The target is an SH3 domain-containing protein from Actinomycetes, and the sequence shown may be just one domain of it.

Target sequence: MFVLTCDHQIPNRPPLRVEVDDEVVVEHRTSDWPEFVFVTAYKGSGWVPARHLAIDGNTATVIRPYDTTELAARVGERVERIHNDAQSGWSWCRNDRGEEGWVPNRSLDQLN

Starting binder, a 112-residue nanobody: EVQLVESGGGLVQAGGSLRLSCVASGITISDRRIAWYRQPPGNERDWVATIIGDSTKYADSVKGRFTVSRDNAKNTLYLQMNSLEPEDTATYYCWDNDNEIWGQGTLVTVSS

A model of the two together, with the target as the first chain:
Amino acid sequence: MFVLTCDHQIPNRPPLRVEVDDEVVVEHRTSDWPEFVFVTAYKGSGWVPARHLAIDGNTATVIRPYDTTELAARVGERVERIHNDAQSGWSWCRNDRGEEGWVPNRSLDQLN
Amino acid sequence: EVQLVESGGGLVQAGGSLRLSCVASGITISDRRIAWYRQPPGNERDWVATIIGDSTKYADSVKGRFTVSRDNAKNTLYLQMNSLEPEDTATYYCWDNDNEIWGQGTLVTVSS
């Protein structure tokens, strides 16, 4: 069980879910998260880990599925960590309402 | 000020049709990535369709039943929905990817 040490606000952009063999356009944006690449598809846009993509210039093919959904949460809120993606620095979490999504590891503290 | 305003929702019997409109102001829609999303009651927003220039793409669940079109003179995007099913019941939103702006939505209820 983990607790939020600061609020996690989510983007206004709808979640993007990509599957293997999806084609996306790559935008070379600078971010605080160096493992992520901003991509755009017909079904939306979002930040996807570069290791999930076979990048060729300004386009990429998805080689591993990814869901960009983030979990909004307030400081002091408790969540279950389902999967820790240590390489990206984010964890897939579930709240007590059954909602799921990514939360930055730096915003989580493990309860003893 | 950029605004998107949806209209045309209502109550319709299964098998029926509706045409939704999304009127834009503050932007010109002719060269933009504009999409339709829908939010079923108690669920997250799901992608429905996107238009970019002359290209259109549809979610598998609506392909063959829904058609997106654009009238540049009226700065309006349309969603023609045919063969409606109760599972199409949702609030329908248009989304401007570049400005990350949602419309206010229009409710479609499909009764059996």

The site includes the target's loop residues N12, R13, P14, R29 and A41 through G44, along with strand residues V25, F38, T40 and S45. Numbering runs sequentially along each chain, not by an antibody scheme. All structures and outcomes here are computed, and none has been measured. Each candidate is built on the baseline, the best design so far, and compared with it.

## Candidate 1: R33T

The binder's R33, in CDR1, packs against target T40 and hydrogen-bonds to the backbone of A41. What happens with a short threonine?

Prediction: The candidate ranks lower. T33 keeps no steady contact with the target, probably because it cannot reach as far.

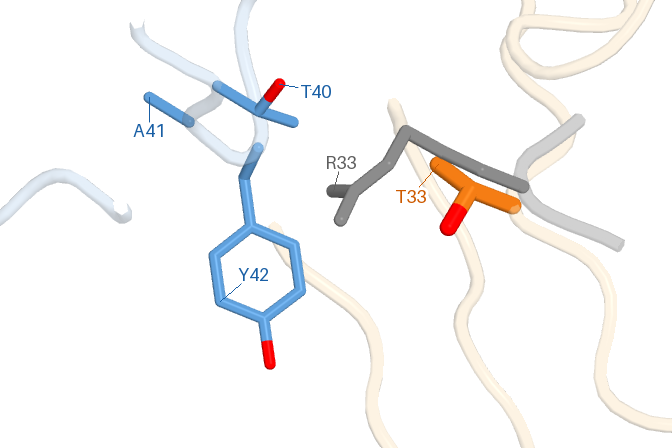
R33T near target T40, A41 and Y42, with the old side chain gray, the new one orange and target residues blue. Throughout, dashed lines are the polar contacts of just the one model drawn; only those that persist from model to model count as bonds in the text.

## Candidate 2: E100L

In CDR3, E100 forms a salt bridge with target R13, and its backbone hydrogen-bonds to N12. Can leucine take its place?

Prediction: It underperforms badly in silico, with no reliable binding pose. Losing the charge that pairs with R13 is a likely cause.

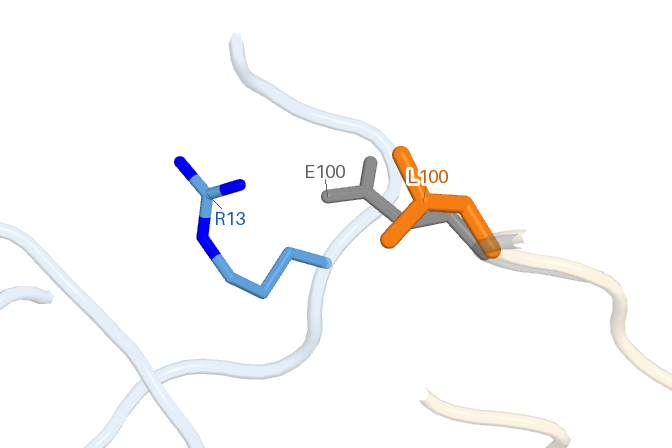
E100L, overlaid on the earlier pose, beside target R13.

## Candidate 3: E100W

Arginines can also stack against aromatic rings. How does tryptophan compare with E100 as a partner for target R13?

Prediction: This candidate ranks far lower and finds no dependable pose. The bulky ring apparently cannot replace the salt bridge.

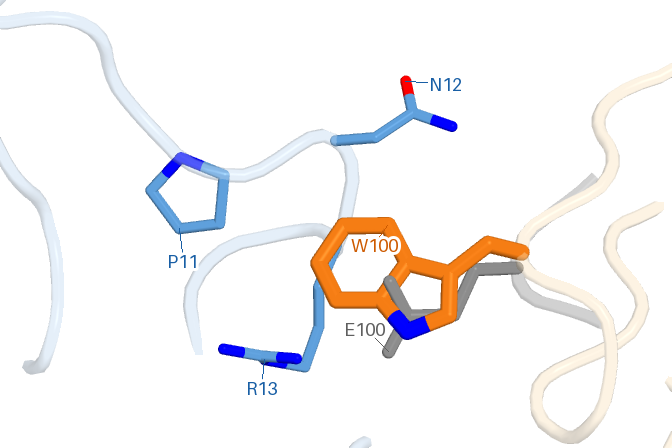
E100W, overlaid on the earlier pose, near target P11, N12 and R13.

## Candidate 4: E100M

Methionine is flexible and roughly as long as the glutamate that pairs with target R13. Is a similar reach enough?

Prediction: The candidate underperforms by a wide margin in silico, and its placement is uncertain. Reach without charge seems insufficient.

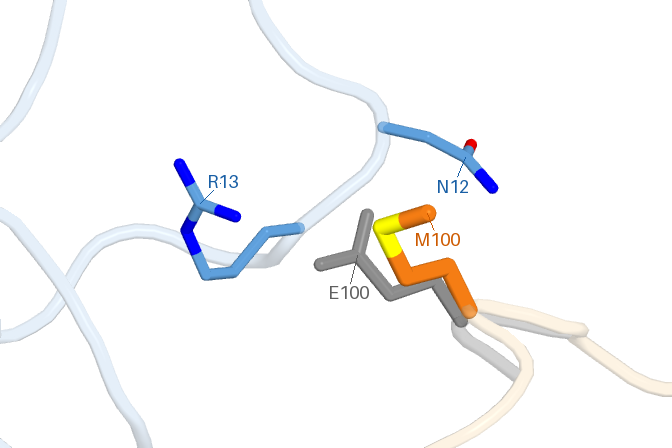
E100M, overlaid on the earlier pose, near target N12 and R13.

## Candidate 5: T50I

T50, in CDR2, packs against target Y42 and hydrogen-bonds to its backbone. What does isoleucine, also branched but nonpolar, do here?

Prediction: It ranks much lower, without a trustworthy pose. Isoleucine lacks the hydroxyl that probably makes the hydrogen bond, and may also crowd Y42.

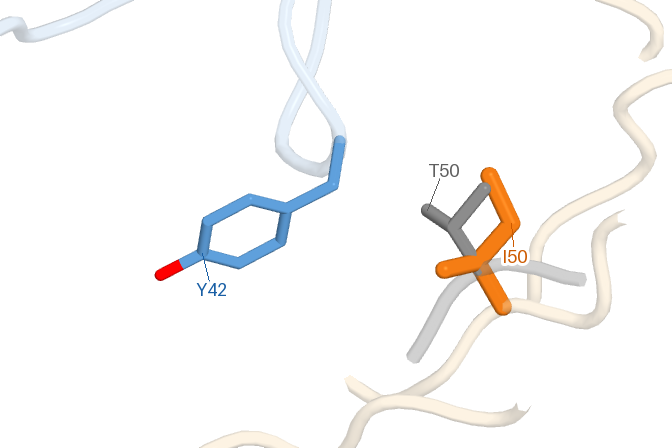
T50I beside target Y42.

## Candidate 6: R33I

Isoleucine offers a hydrophobic surface where R33 touches target T40 and the A41 backbone. How does that trade go?

Prediction: The ranking falls far lower, and no clear pose emerges. A short nonpolar side chain probably leaves the A41 backbone without its partner.

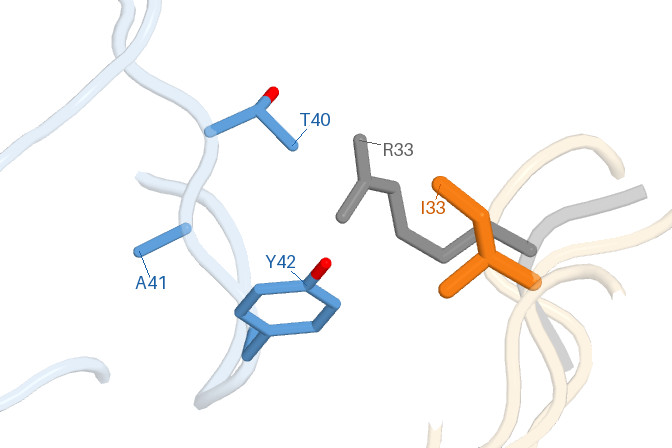
R33I near target T40, A41 and Y42.

## Candidate 7: I52Y

I52, in CDR2, rests against target Y42. What changes if it becomes a tyrosine too?

Prediction: The candidate ranks about level, so the baseline stays. Y52 makes no steady target contact, which suggests that isoleucine's packing contributes little.

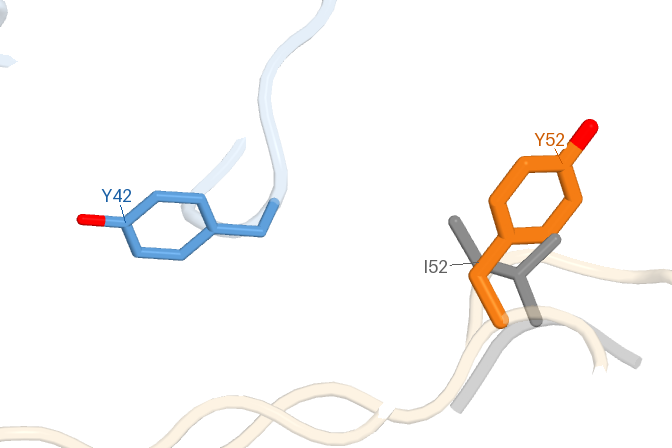
I52Y near target Y42.

## Candidate 8: R33Q/I52W

Glutamine replaces the arginine touching target T40 and A41, while tryptophan replaces the isoleucine against Y42. How does the pair fare?

Prediction: It outperforms the baseline in silico, and both edits carry forward. Q33 keeps the hydrogen bond to the A41 backbone but gives up T40, while W52 packs against both T40 and Y42. A long polar side chain and a broad ring may divide the work well, though neither edit is tested alone.

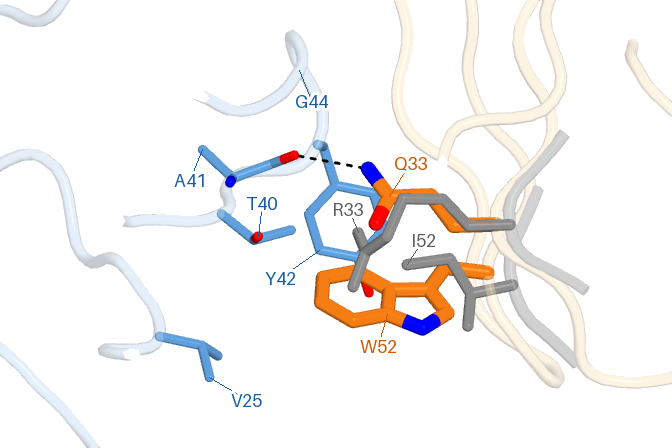
R33Q/I52W near target V25, T40, A41, Y42 and G44.

## Candidate 9: T50I/K57V

In CDR2, T50 and K57 both lie against target Y42, and T50 also hydrogen-bonds to its backbone. What if both become hydrophobic?

Prediction: The pair ranks far lower, with no reliable pose. T50I has a similar effect alone, so the result says little about K57V.

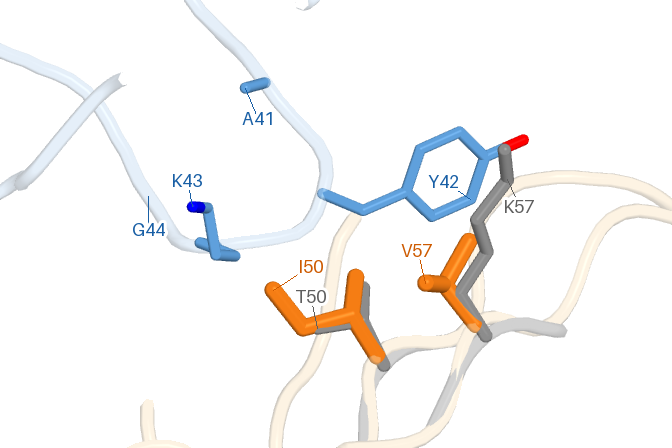
T50I/K57V, overlaid on the earlier pose, near target A41, Y42, K43 and G44.

## Candidate 10: E100D

Aspartate keeps the negative charge that E100 presents to target R13, on a side chain one carbon shorter. Does the length matter?

Prediction: This candidate underperforms heavily in silico and has no convincing pose. Taken with the other edits here, that suggests the position needs both glutamate's charge and its reach.

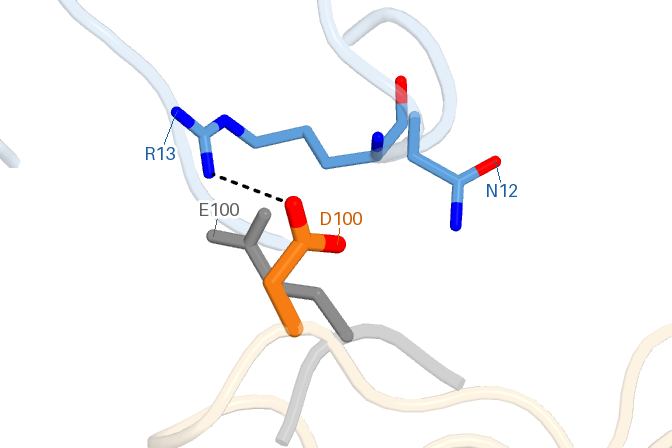
E100D near target N12 and R13.

## Candidate 11: K57F

K57 packs against the ring of target Y42. What happens when phenylalanine replaces this flexible, charged residue?

Prediction: The candidate ranks higher and becomes the baseline. F57 also packs against Y42, where a flat ring plausibly fits better. Elsewhere, W52 gains contact with target A41 and binder W102 gains a hydrogen bond to N12, while binder S55 loses its packing against Y42.

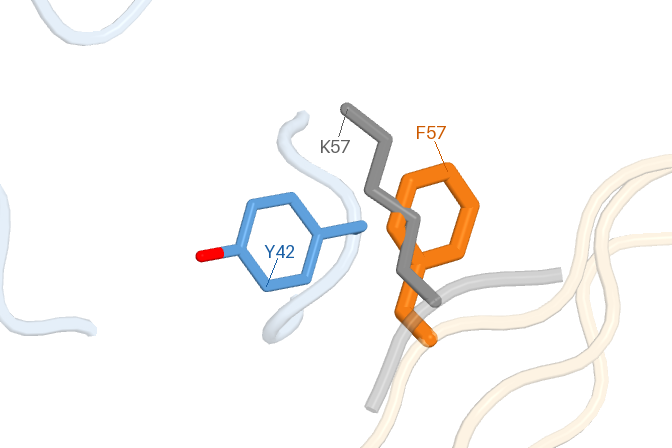
K57F beside target Y42.

## Candidate 12: R32D

R32, in CDR1, has no steady contact with the target. Does reversing its charge make a difference?

Prediction: It outperforms the baseline in silico, so D32 carries forward. D32 makes no steady contact either, but W52 now reaches target V25, and W102 loses its recently gained hydrogen bond to N12. These contacts do not clearly explain the gain, which may come indirectly from loop shape or overall charge.

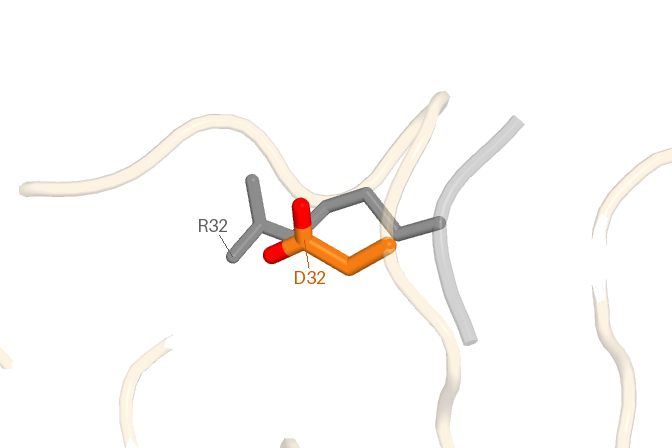
R32D, with no target residue close enough to be drawn.

## Candidate 13: W95I

W95, in CDR3, lies against target N12, R13 and P14. How does a smaller hydrophobic residue do?

Prediction: Isoleucine ranks far lower, leaving the pose unresolved. It probably cannot span this stretch of loop as tryptophan's broad ring does.

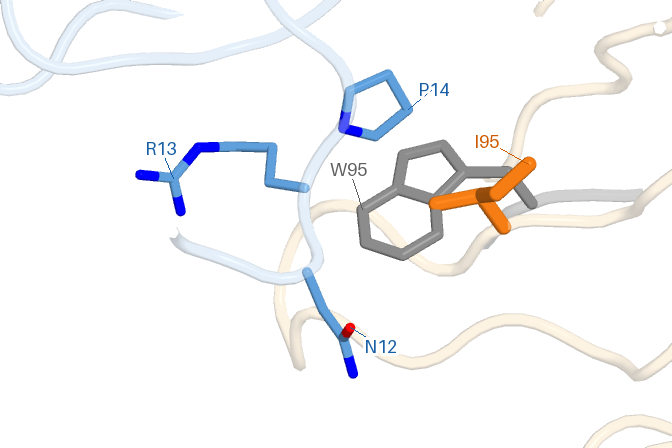
W95I near target N12, R13 and P14.

## Candidate 14: F57L/W95I

F57 meets target Y42, and W95 meets N12 through P14. What follows when both rings give way to aliphatic side chains?

Prediction: The candidate underperforms sharply in silico, with no dependable pose. W95I alone could account for that, so this pair does not reveal the effect of F57L.

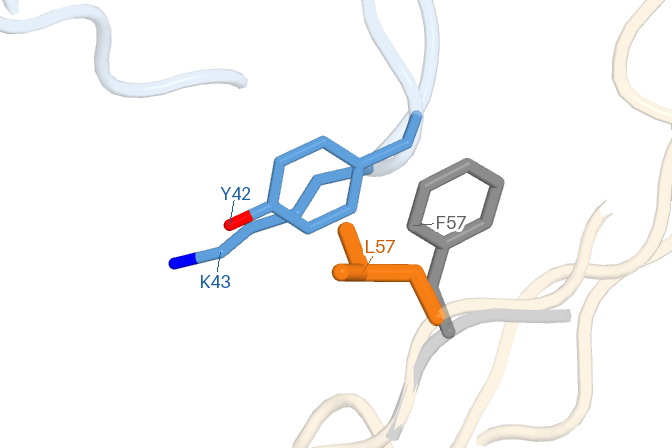
F57L, overlaid on the earlier pose, near target Y42 and K43.

## Candidate 15: S55Q

In the baseline, S55 of CDR2 makes no steady target contact. What does a longer polar side chain change?

Prediction: The ranking is essentially unchanged, and S55 stays. Q55 finds no lasting partner either, which probably explains the lack of effect.

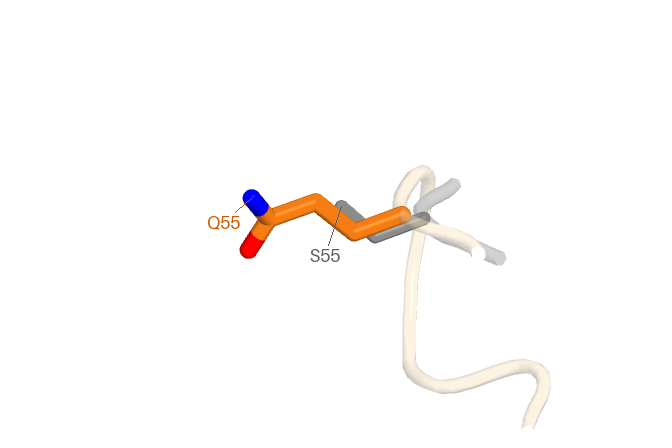
S55Q, with no target residue close enough to be drawn.

## Candidate 16: F57L

This time only F57, which packs against target Y42, is edited. Can leucine do the same job?

Prediction: It ranks much lower, although L57 still touches Y42. Binder W47 loses its packing against Y42, and W52 loses A41. Meanwhile, Q33 gains a hydrogen bond to the Y42 backbone, and S55 packs against Y42 again. The phenyl ring may support an arrangement around Y42 that neither leucine nor lysine holds as well.

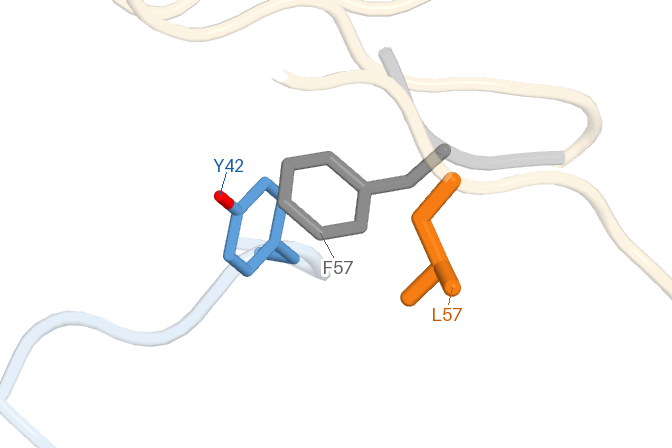
F57L beside target Y42.

## Candidate 17: Q33K/W95M

Q33 hydrogen-bonds to the backbone of target A41, and W95 covers N12 through P14. How do flexible lysine and methionine compare?

Prediction: Together they underperform greatly in silico, and no reliable pose is found. Losing the tryptophan ring is a plausible cause, as with W95I, but the two edits cannot be separated.

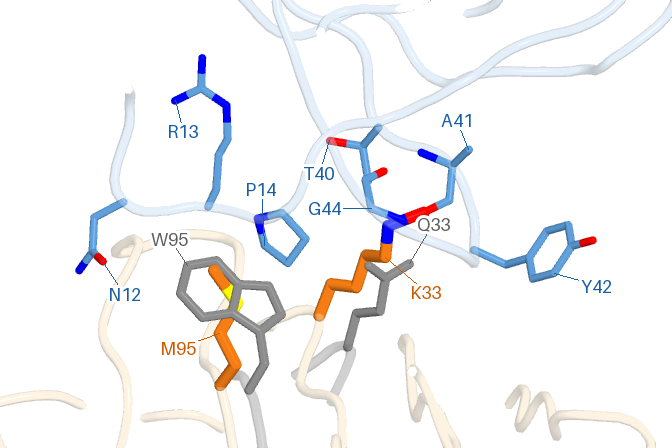
Q33K/W95M near target N12, R13, P14, T40, A41, Y42 and G44.

## What the target wants

The best design is candidate 12, which carries R32D/R33Q/I52W/K57F. It ranks far higher than the start, and its interface is predicted with confidence.

Final sequence: EVQLVESGGGLVQAGGSLRLSCVASGITISDDQIAWYRQPPGNERDWVATIWGDSTFYADSVKGRFTVSRDNAKNTLYLQMNSLEPEDTATYYCWDNDNEIWGQGTLVTVSS

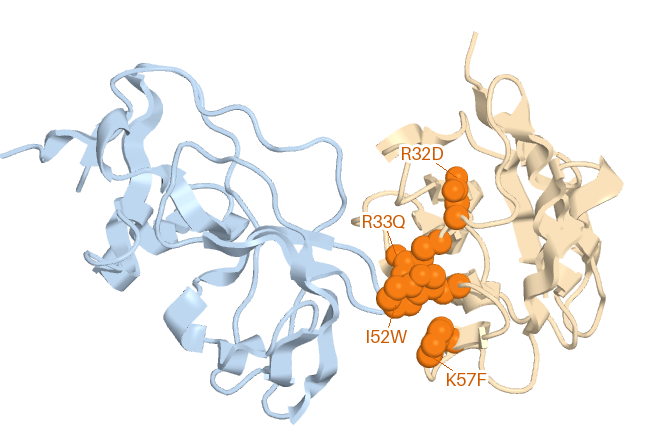
The final complex, with the target pale blue, the binder pale orange and the side chains that differ from the start as orange spheres.

Around target Y42, the predictions favor aromatic packing with well-placed hydrogen bonds. Binder W47, W52 and F57 all contact Y42, and W52 extends across V25, T40 and A41. The target's backbone takes hydrogen bonds from Q33 at A41, T50 at Y42 and Y37 at K43. Position 50 appears to need its small hydroxyl-bearing side chain, and position 33 a long polar one.

At target N12 through P14, the predictions favor the broad ring of W95 and the charge and length of E100, which in the final model pairs with both R13 and R29. Binder Y37 and W102 add packing against P14, and N97 hydrogen-bonds to target S45, though these positions are untested. Away from direct contact, aspartate is preferred to arginine at binder position 32, while serine and glutamine serve about equally at 55.

The predictions argue against neutral or shorter replacements for E100, isoleucine at 50, short branched residues at 33, and aliphatic substitutes for the rings at 57 and 95.